The target was the protein component of ribonuclease P from an Acidobacteriota bacterium, part of the enzyme that trims the 5′ ends of precursor tRNAs.

Target sequence: MHGDEPYPLKPQGLPSNHRVRKRRDFERAYEEGKKVVTSEFALFARPNGLVHSRIGITTTRKLGTAVTRNKARRLVREAYRRHRNQIPTGFDFVFVVRSPLLDQKPSGLASILMAAAHQASQETVTA

The starting binder was a 78-residue minibinder: EEEYDGGDMNPLEEALANFYILAHELTQMQKNGIELSPAARERALRRLRGYQEQIRALDPERGARAYRVYEAVVRLVQ

The predicted pose of the binder on its target:
Amino acid sequence: MHGDEPYPLKPQGLPSNHRVRKRRDFERAYEEGKKVVTSEFALFARPNGLVHSRIGITTTRKLGTAVTRNKARRLVREAYRRHRNQIPTGFDFVFVVRSPLLDQKPSGLASILMAAAHQASQETVTA
Amino acid sequence: EEEYDGGDMNPLEEALANFYILAHELTQMQKNGIELSPAARERALRRLRGYQEQIRALDPERGARAYRVYEAVVRLVQ
């Protein structure tokens, strides 16, 4: 039974210093970040001066119920977490979820997310 | 425990995000030669101004900054 258990669920969660945790930092990303907009999400990427990247994921109430909004955030976080070794470092990546994300297959979302993160980090916006 | 790592937007965050996403989309359409009909362009600019006014009502300084961006978009897409 447990011999075919899926990936570990708990020990490799994102540490809190790898998450964007202040509303002000989300707001700075909207105002100052390099933007990559897809049907699934809008991504804002802002250099953070750290040796690692941070992820922030936000939703609006119009996306759906609280259960739906939590699911959307989990899908993005999981795609990021599983692939973080392939995602550029030194950025705050803020994702604003859009409803078509909920129709994406997990592999499709991961591909779209990684492409957006690389695109957003390749064009550095100097102040 | 899940600290705020996005959660749900408050009104200022929503206005900021909506404004800067729409401004970006209009700018990219213009740069890529994608034309909106005059009616669709007018609707988009009204929405953009509406978001800017929401920002200003909540944070006048950031609303003024957004207004300068709004003006630049209007000049670009007219």

The site combined a target helix bearing Arg23, Phe26, Glu27, Tyr30 and Glu31 with strands carrying Lys35, Val37, Ala42, Phe44, Thr58 and Val96. Beside these lay the target's Thr59 and Thr60 and a basic rim including Arg21, Arg61, Arg69 and Arg73. Nothing was tested at the bench, so every structure and binding outcome here was computed.

The starting binder served as the first template, and the first design made two substitutions, R62V and R65V. Both arginines had formed salt bridges with the target's Glu31, and Arg62 with Glu27 as well. The predicted outcome for binding was a decline. Val62 only grazed Glu31 and Val65 held no lasting contact, probably because short, nonpolar side chains could neither reach nor pair with these carboxylates.

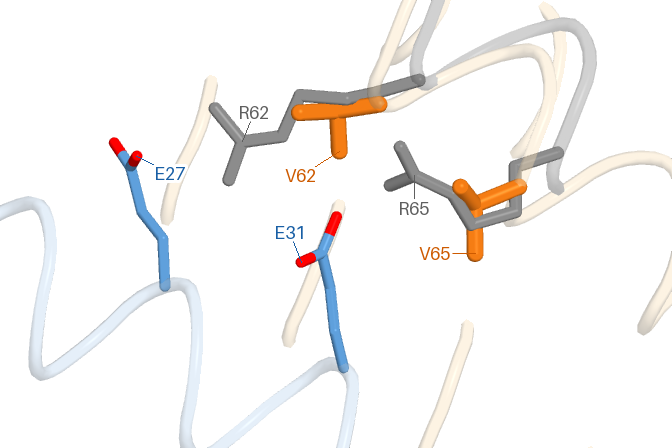
R62V and R65V are shown with the target's Glu27 and Glu31, with old side chains in gray, new ones in orange and target residues in blue. Throughout, dashed lines are the polar contacts of just the one model drawn; the discussion ignores those that don't recur across predictions.

E2R reversed the charge of a binder loop residue that had no stable contact with the target. Judged against the template, it conferred essentially no change in predicted binding. The arginine found no partner either, and the template was kept.

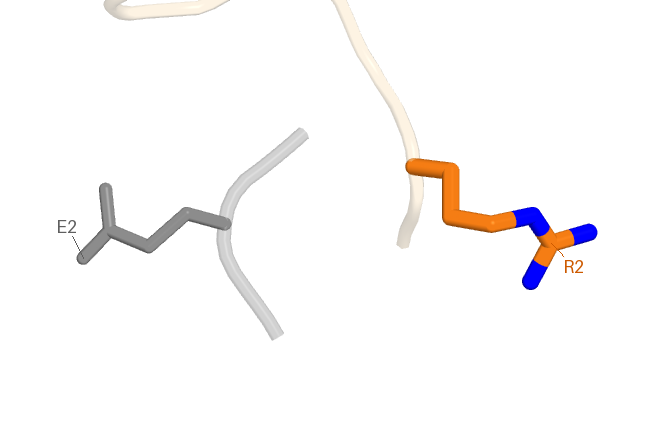
E2R is shown with the old binder laid onto the new pose and no target residue close enough to draw.

M9D replaced a loop methionine that lay against the target's Tyr30, Thr58 and Val96 and shared a backbone hydrogen bond with Thr59. The predicted change in binding was a decrease. Asp9 kept none of these contacts, and the binder's Gly7 lost its bonds to the target's Thr58 and Thr59. Burying a carboxylate is costly, which may have pushed the loop out of position.

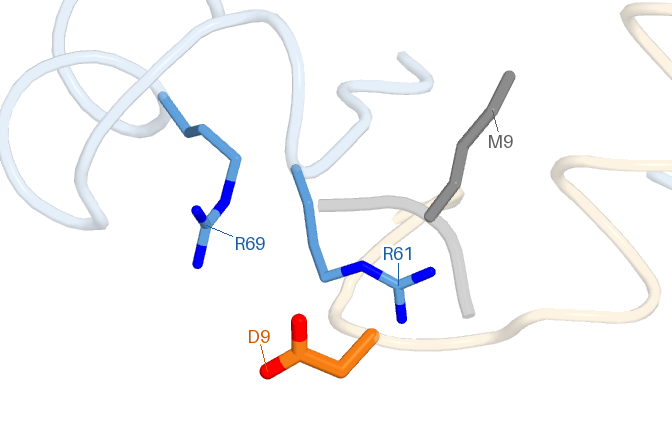
M9D is shown near the target's Arg61 and Arg69, with the old binder laid onto the new pose.

Another design combined Y4F, E13L and E14K. On the target, Tyr4 had touched Lys22, Arg23 and Phe26, hydrogen bonding to Arg23; Glu13 had touched Tyr30 and formed a salt bridge with Arg23; and Glu14 had rested on Thr60. The modelled result was a decline in binding. Phe4 and Leu13 still made contact, but the polar links to Arg23 vanished and Lys14 disengaged. Removing acids near a basic rim may have hurt, though no substitution could be blamed individually.

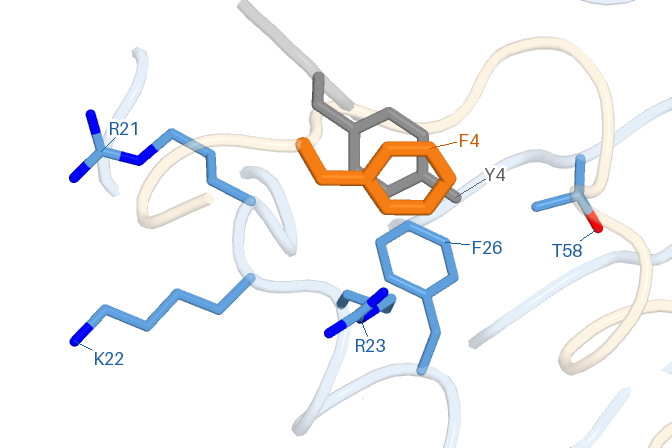
Y4F is shown with the target's Arg21, Lys22, Arg23, Phe26 and Thr58.

D8S, Y20F and R62E came next. Asp8 had bonded to the target's Thr59, Arg69 and Arg73, Tyr20 had lain across its Tyr30, Glu31 and Lys35, and Arg62 had paired with its Glu27 and Glu31. Against the template, the set conferred greatly diminished predicted binding. The binder could not be placed reliably, so no new contacts could be read. Repulsion between Glu62 and the two target glutamates was one plausible contributor.

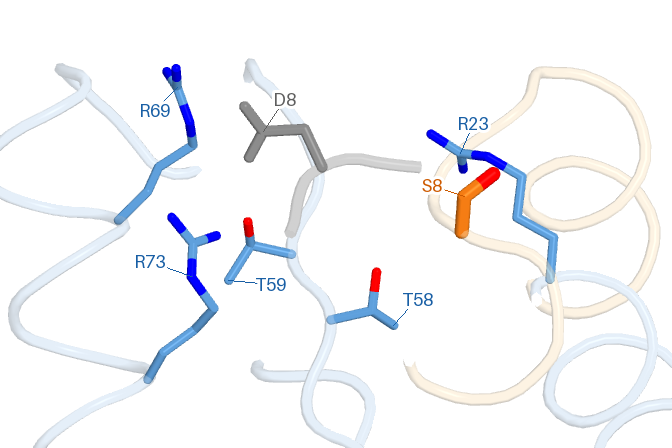
D8S is shown with the target's Arg23, Thr58, Thr59, Arg69 and Arg73, the variant laid onto the earlier design's pose.

L16F enlarged a leucine in the binder's first helix that nestled against the target's Glu27, Tyr30 and Glu31. The computed change in binding was a large decrease. Despite its greater size, Phe16 made no persistent contact. Where two helices meet closely, shape can matter more than hydrophobicity, and the rigid ring probably did not fit the leucine's space.

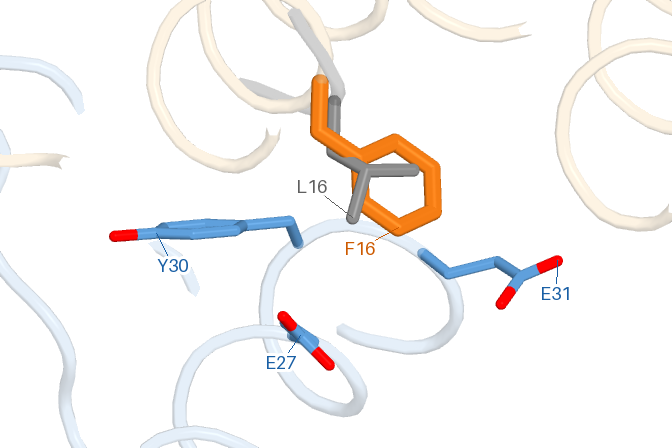
L16F is shown with the target's Glu27, Tyr30 and Glu31.

M9F, L12F and E13F were made together. Met9 had covered the target's Tyr30, Thr58 and Val96, Leu12 had merely brushed Glu27, and Glu13 had engaged Arg23 and Tyr30. The predicted outcome was a steep decline in binding. Phe9 moved to the target's Arg61 and Arg69, Phe12 met Arg23 and Glu27, and Phe13 met Arg23 and Phe26. This new packing apparently did not repay the lost salt bridge to Arg23 and backbone bond to Thr59.

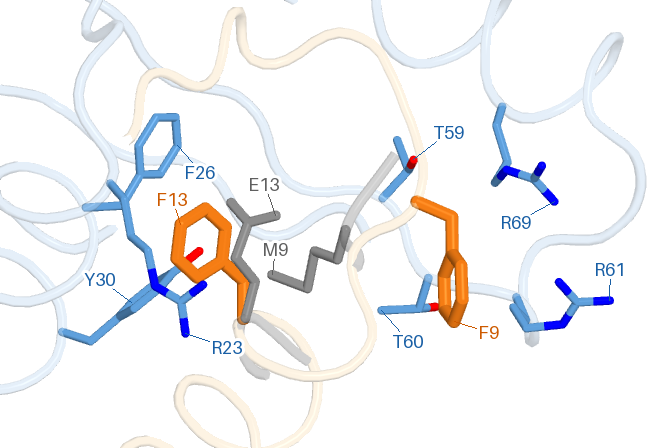
M9F and E13F are shown with target residues including Arg23, Phe26, Tyr30, Arg61 and Arg69, the old binder laid onto the new pose.

E3Q and I21W altered a glutamate paired with the target's Arg21 and an isoleucine seated on its Val37, Ala42 and Phe44. Relative to the template, they conferred diminished binding in the prediction. Gln3 lost contact, while Trp21 touched the target's Val37 and Arg98 but left Ala42 and Phe44. Either the missing charge or a ring too large for that hydrophobic patch could have been responsible.

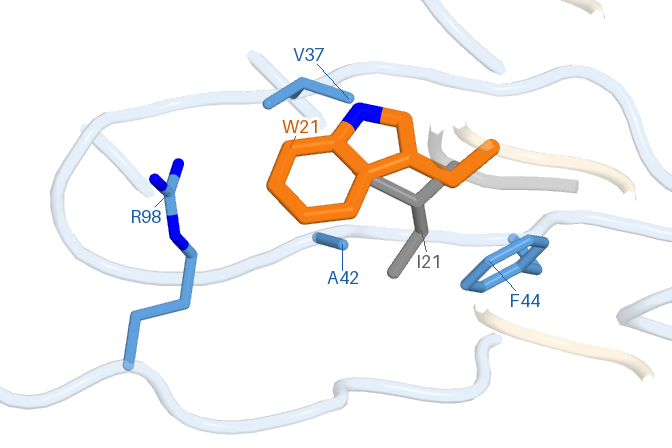
I21W is shown with the target's Val37, Ala42, Phe44 and Arg98.

Y4Q and M9Q put glutamines in place of the tyrosine near the target's Arg23 and Phe26 and the methionine on its Tyr30, Thr58 and Val96. Predicted binding showed no real change. Gln4 scarcely reached Phe26, and Gln9 kept only Thr58. The thinner contacts did not explain this tolerance, although glutamine is, like methionine, neutral, flexible and fairly slender. The template stayed as it was.

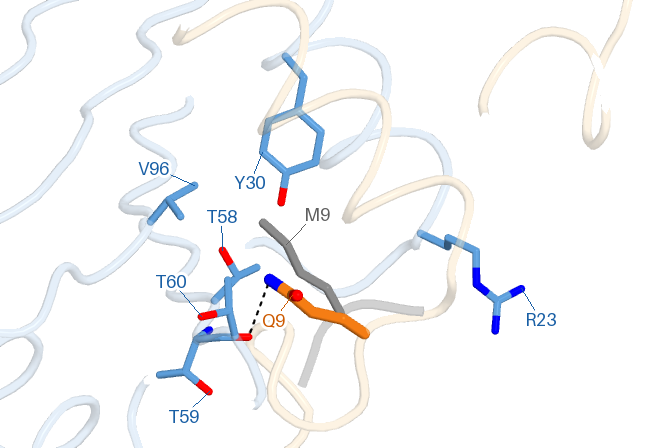
M9Q is shown with the target's Arg23, Tyr30, Thr58, Thr59, Thr60 and Val96.

Y20D and H24D changed neighboring turns of the binder's first helix, where Tyr20 had touched the target's Tyr30, Glu31 and Lys35, and His24 its Lys35 and Val37. The modelled outcome for binding was a sharp decline. No dependable arrangement of the complex emerged. The short aspartates presumably gave up the rings' packing surface, and Asp20 would have brought negative charge toward Glu31.

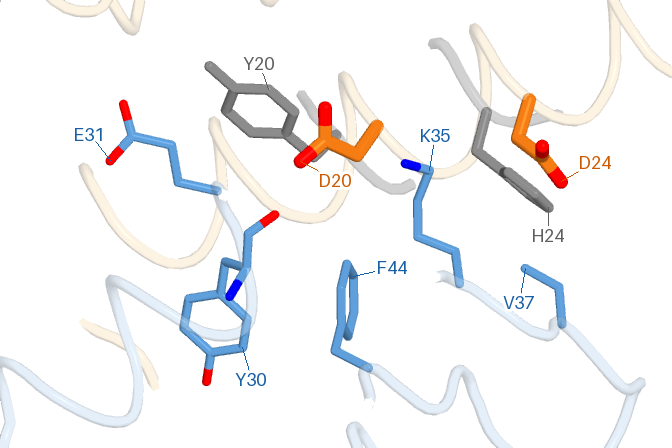
Y20D and H24D are shown with the target's Tyr30, Glu31, Lys35, Val37 and Phe44.

E1D, D8V and E71R formed the next design. Glu1 and Glu71 had no regular partners, whereas Asp8 had a hydrogen bond to the target's Thr59 and salt bridges to Arg69 and Arg73. Judged against the template, the combination conferred improved predicted binding. Val8 settled against the target's Thr60 and Arg61, and the binder's Glu13 gained a hydrogen bond to the target's Tyr30. Asp1 and Arg71 stayed clear of the target.

Exposed salt bridges can be worth little because water competes for both partners, so trading them for packing may have helped, though D8V was never tested alone. This design became the template, with all three substitutions carried forward.

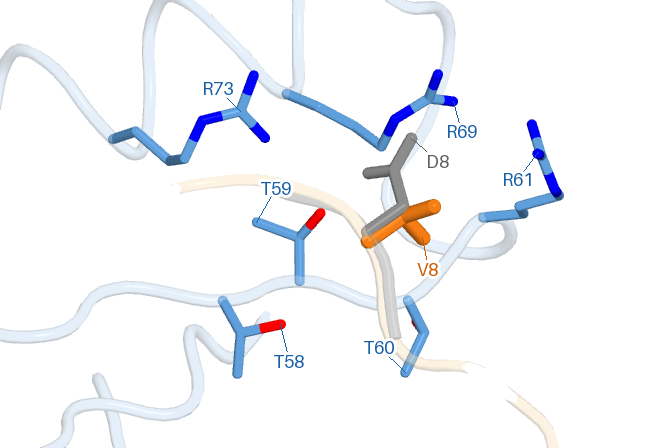
D8V is shown with the target's Thr58, Thr59, Thr60, Arg61, Arg69 and Arg73.

D1E, M9Y and H24L were then applied. Asp1 had been free of the target, Met9 had sat by its Thr58 and Thr59, and His24 had touched Lys35 and hydrogen bonded to its backbone. The predicted change in binding was a large decrease, and the binder's placement became uncertain. Leucine's side chain could not supply histidine's hydrogen bond, and tyrosine may have crowded position 9, but these effects could not be separated.

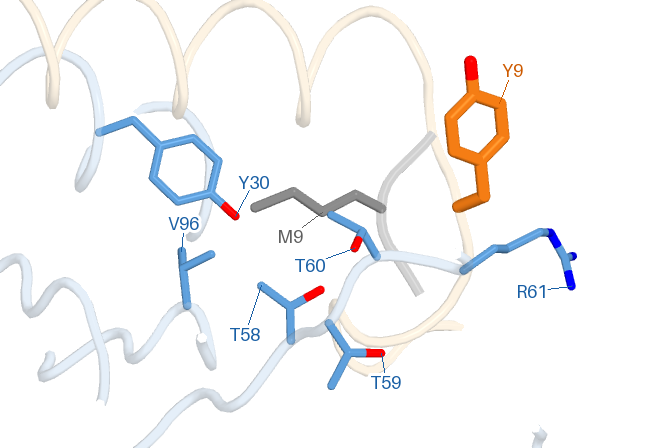
M9Y is shown with the target's Tyr30, Thr58, Thr59, Thr60, Arg61 and Val96, the variant laid onto the earlier design's pose.

Y4F was next made alone. In this template, Tyr4 leaned on the target's Arg23 and Phe26 and hydrogen bonded to Thr58. The computed outcome was no appreciable change in binding. Phe4 touched the target's Lys22 and Phe26 without the hydrogen bond, suggesting that the hydroxyl was dispensable. The substitution was not kept.

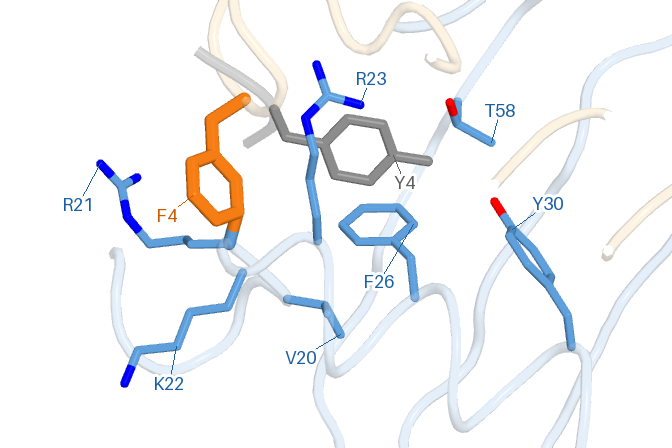
Y4F is shown with target residues including Lys22, Arg23, Phe26 and Thr58.

G7N, L16F and A17Q each added bulk. The backbone of Gly7 had bonded to the target's Arg73, Leu16 had met Glu27, Tyr30 and Glu31, and Ala17 had sat against Tyr30. Compared with the template, they conferred much weaker predicted binding. Asn7 reached the target's Thr59 and Arg73, and Gln17 its Tyr30 and Val96. However, Phe16 retained only Tyr30, which the binder's Met9 no longer touched. Crowding around that tyrosine was a likely cause, consistent with the earlier result for L16F alone.

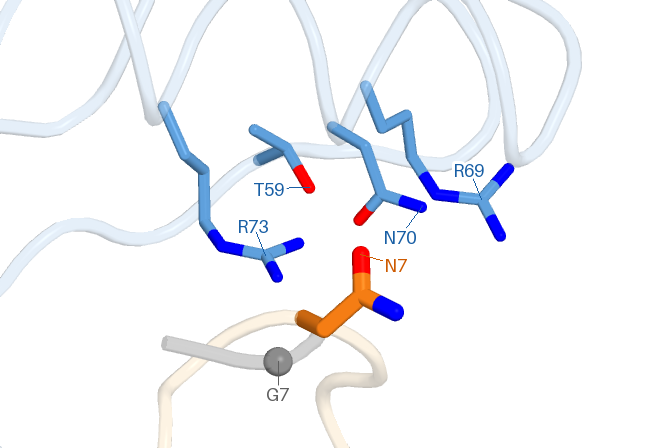
G7N is shown with the target's Thr59, Arg69, Asn70 and Arg73.

Y4F was also paired with L16H, altering the tyrosine at the target's Arg23, Phe26 and Thr58 and the leucine at its Glu27, Tyr30 and Glu31. Predicted binding decreased. Phe4 shifted toward the target's Arg19, Val20 and Arg21 while keeping Phe26, and His16 touched only Glu27. Since Y4F alone had been neutral on this template, the histidine was the likelier cause, as another ring that failed to reproduce leucine's packing.

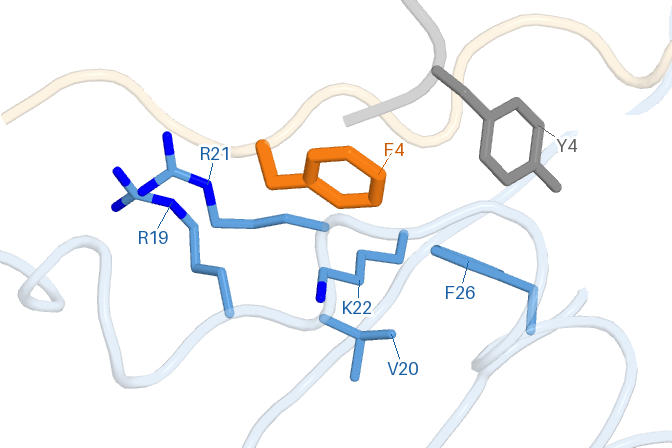
Y4F is shown with the target's Arg19, Val20, Arg21, Lys22 and Phe26, the old binder laid onto the new pose.

Y4K put a lysine in place of the same tyrosine beside the target's Arg23, Phe26 and Thr58. The predicted outcome for binding was an improvement. Lys4 preserved those contacts, including a hydrogen bond to Thr58, and added a backbone hydrogen bond with the target's Arg21. The binder's Glu2 also paired its backbone with the target's Arg23. Although some neighboring contacts lapsed, the flexible side chain may have let the two backbones align, outweighing any repulsion from nearby arginines. This became the template.

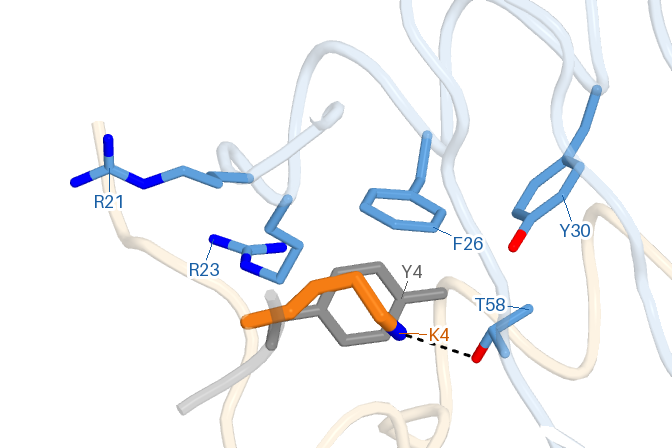
Y4K is shown with the target's Arg21, Arg23, Phe26, Tyr30 and Thr58.

P38D and R62Q changed a second-helix proline with no sustained target contact and the arginine paired with the target's Glu27 and Glu31. Judged against the template, they conferred improved binding in the prediction. Asp38 remained off the interface, Gln62 hydrogen bonded to Glu27, and the binder's Met9 regained the target's Tyr30. A neutral polar partner apparently sufficed for Glu27 while the binder's Arg65 still paired with Glu31, though the gain could not be assigned to either substitution. Both were kept.

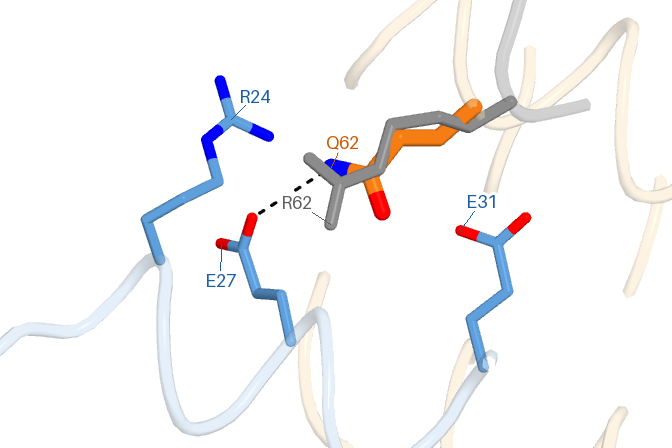
R62Q is shown with the target's Arg24, Glu27 and Glu31.

That design was the best overall, with a confidently modelled interface and far better predicted binding than the start. It carried E1D, Y4K, D8V, P38D, R62Q and E71R.

Final sequence: DEEKDGGVMNPLEEALANFYILAHELTQMQKNGIELSDAARERALRRLRGYQEQIRALDPEQGARAYRVYRAVVRLVQ

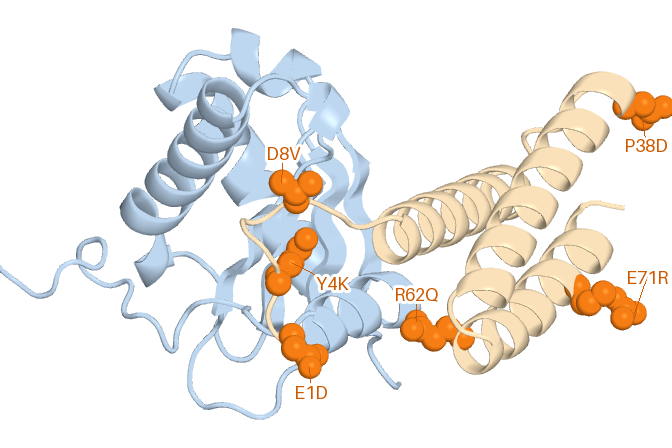
The whole final complex is shown with the target in pale blue, the binder in pale orange and side chains that differ from the start as orange spheres.

Taken together, the predictions favored a close fit around the target's Tyr30, supplied by the binder's Met9, Glu13, Leu16, Ala17 and Tyr20. The clearest preferences were leucine over a ring at position 16 and a neutral, flexible side chain over aspartate at position 9. They also favored keeping the binder's Ile21 on the target's Ala42 and Phe44, and its His24 against Lys35, although these were only altered in combination.

In the binder's opening loop, the predictions favored backbone hydrogen bonds to the target's Arg21, Arg23 and Thr59, with lysine at position 4 and, less certainly, valine at position 8. The best design retained Glu3 and Glu13 opposite the target's Arg21 and Arg23, and offered polar partners, Gln62 and Arg65, to its Glu27 and Glu31. The predictions argued against rings at binder position 16 and, from combined substitutions, against aromatics at 9, tryptophan at 21, acids at 20, 24 or 62, and valines at 62 and 65 together.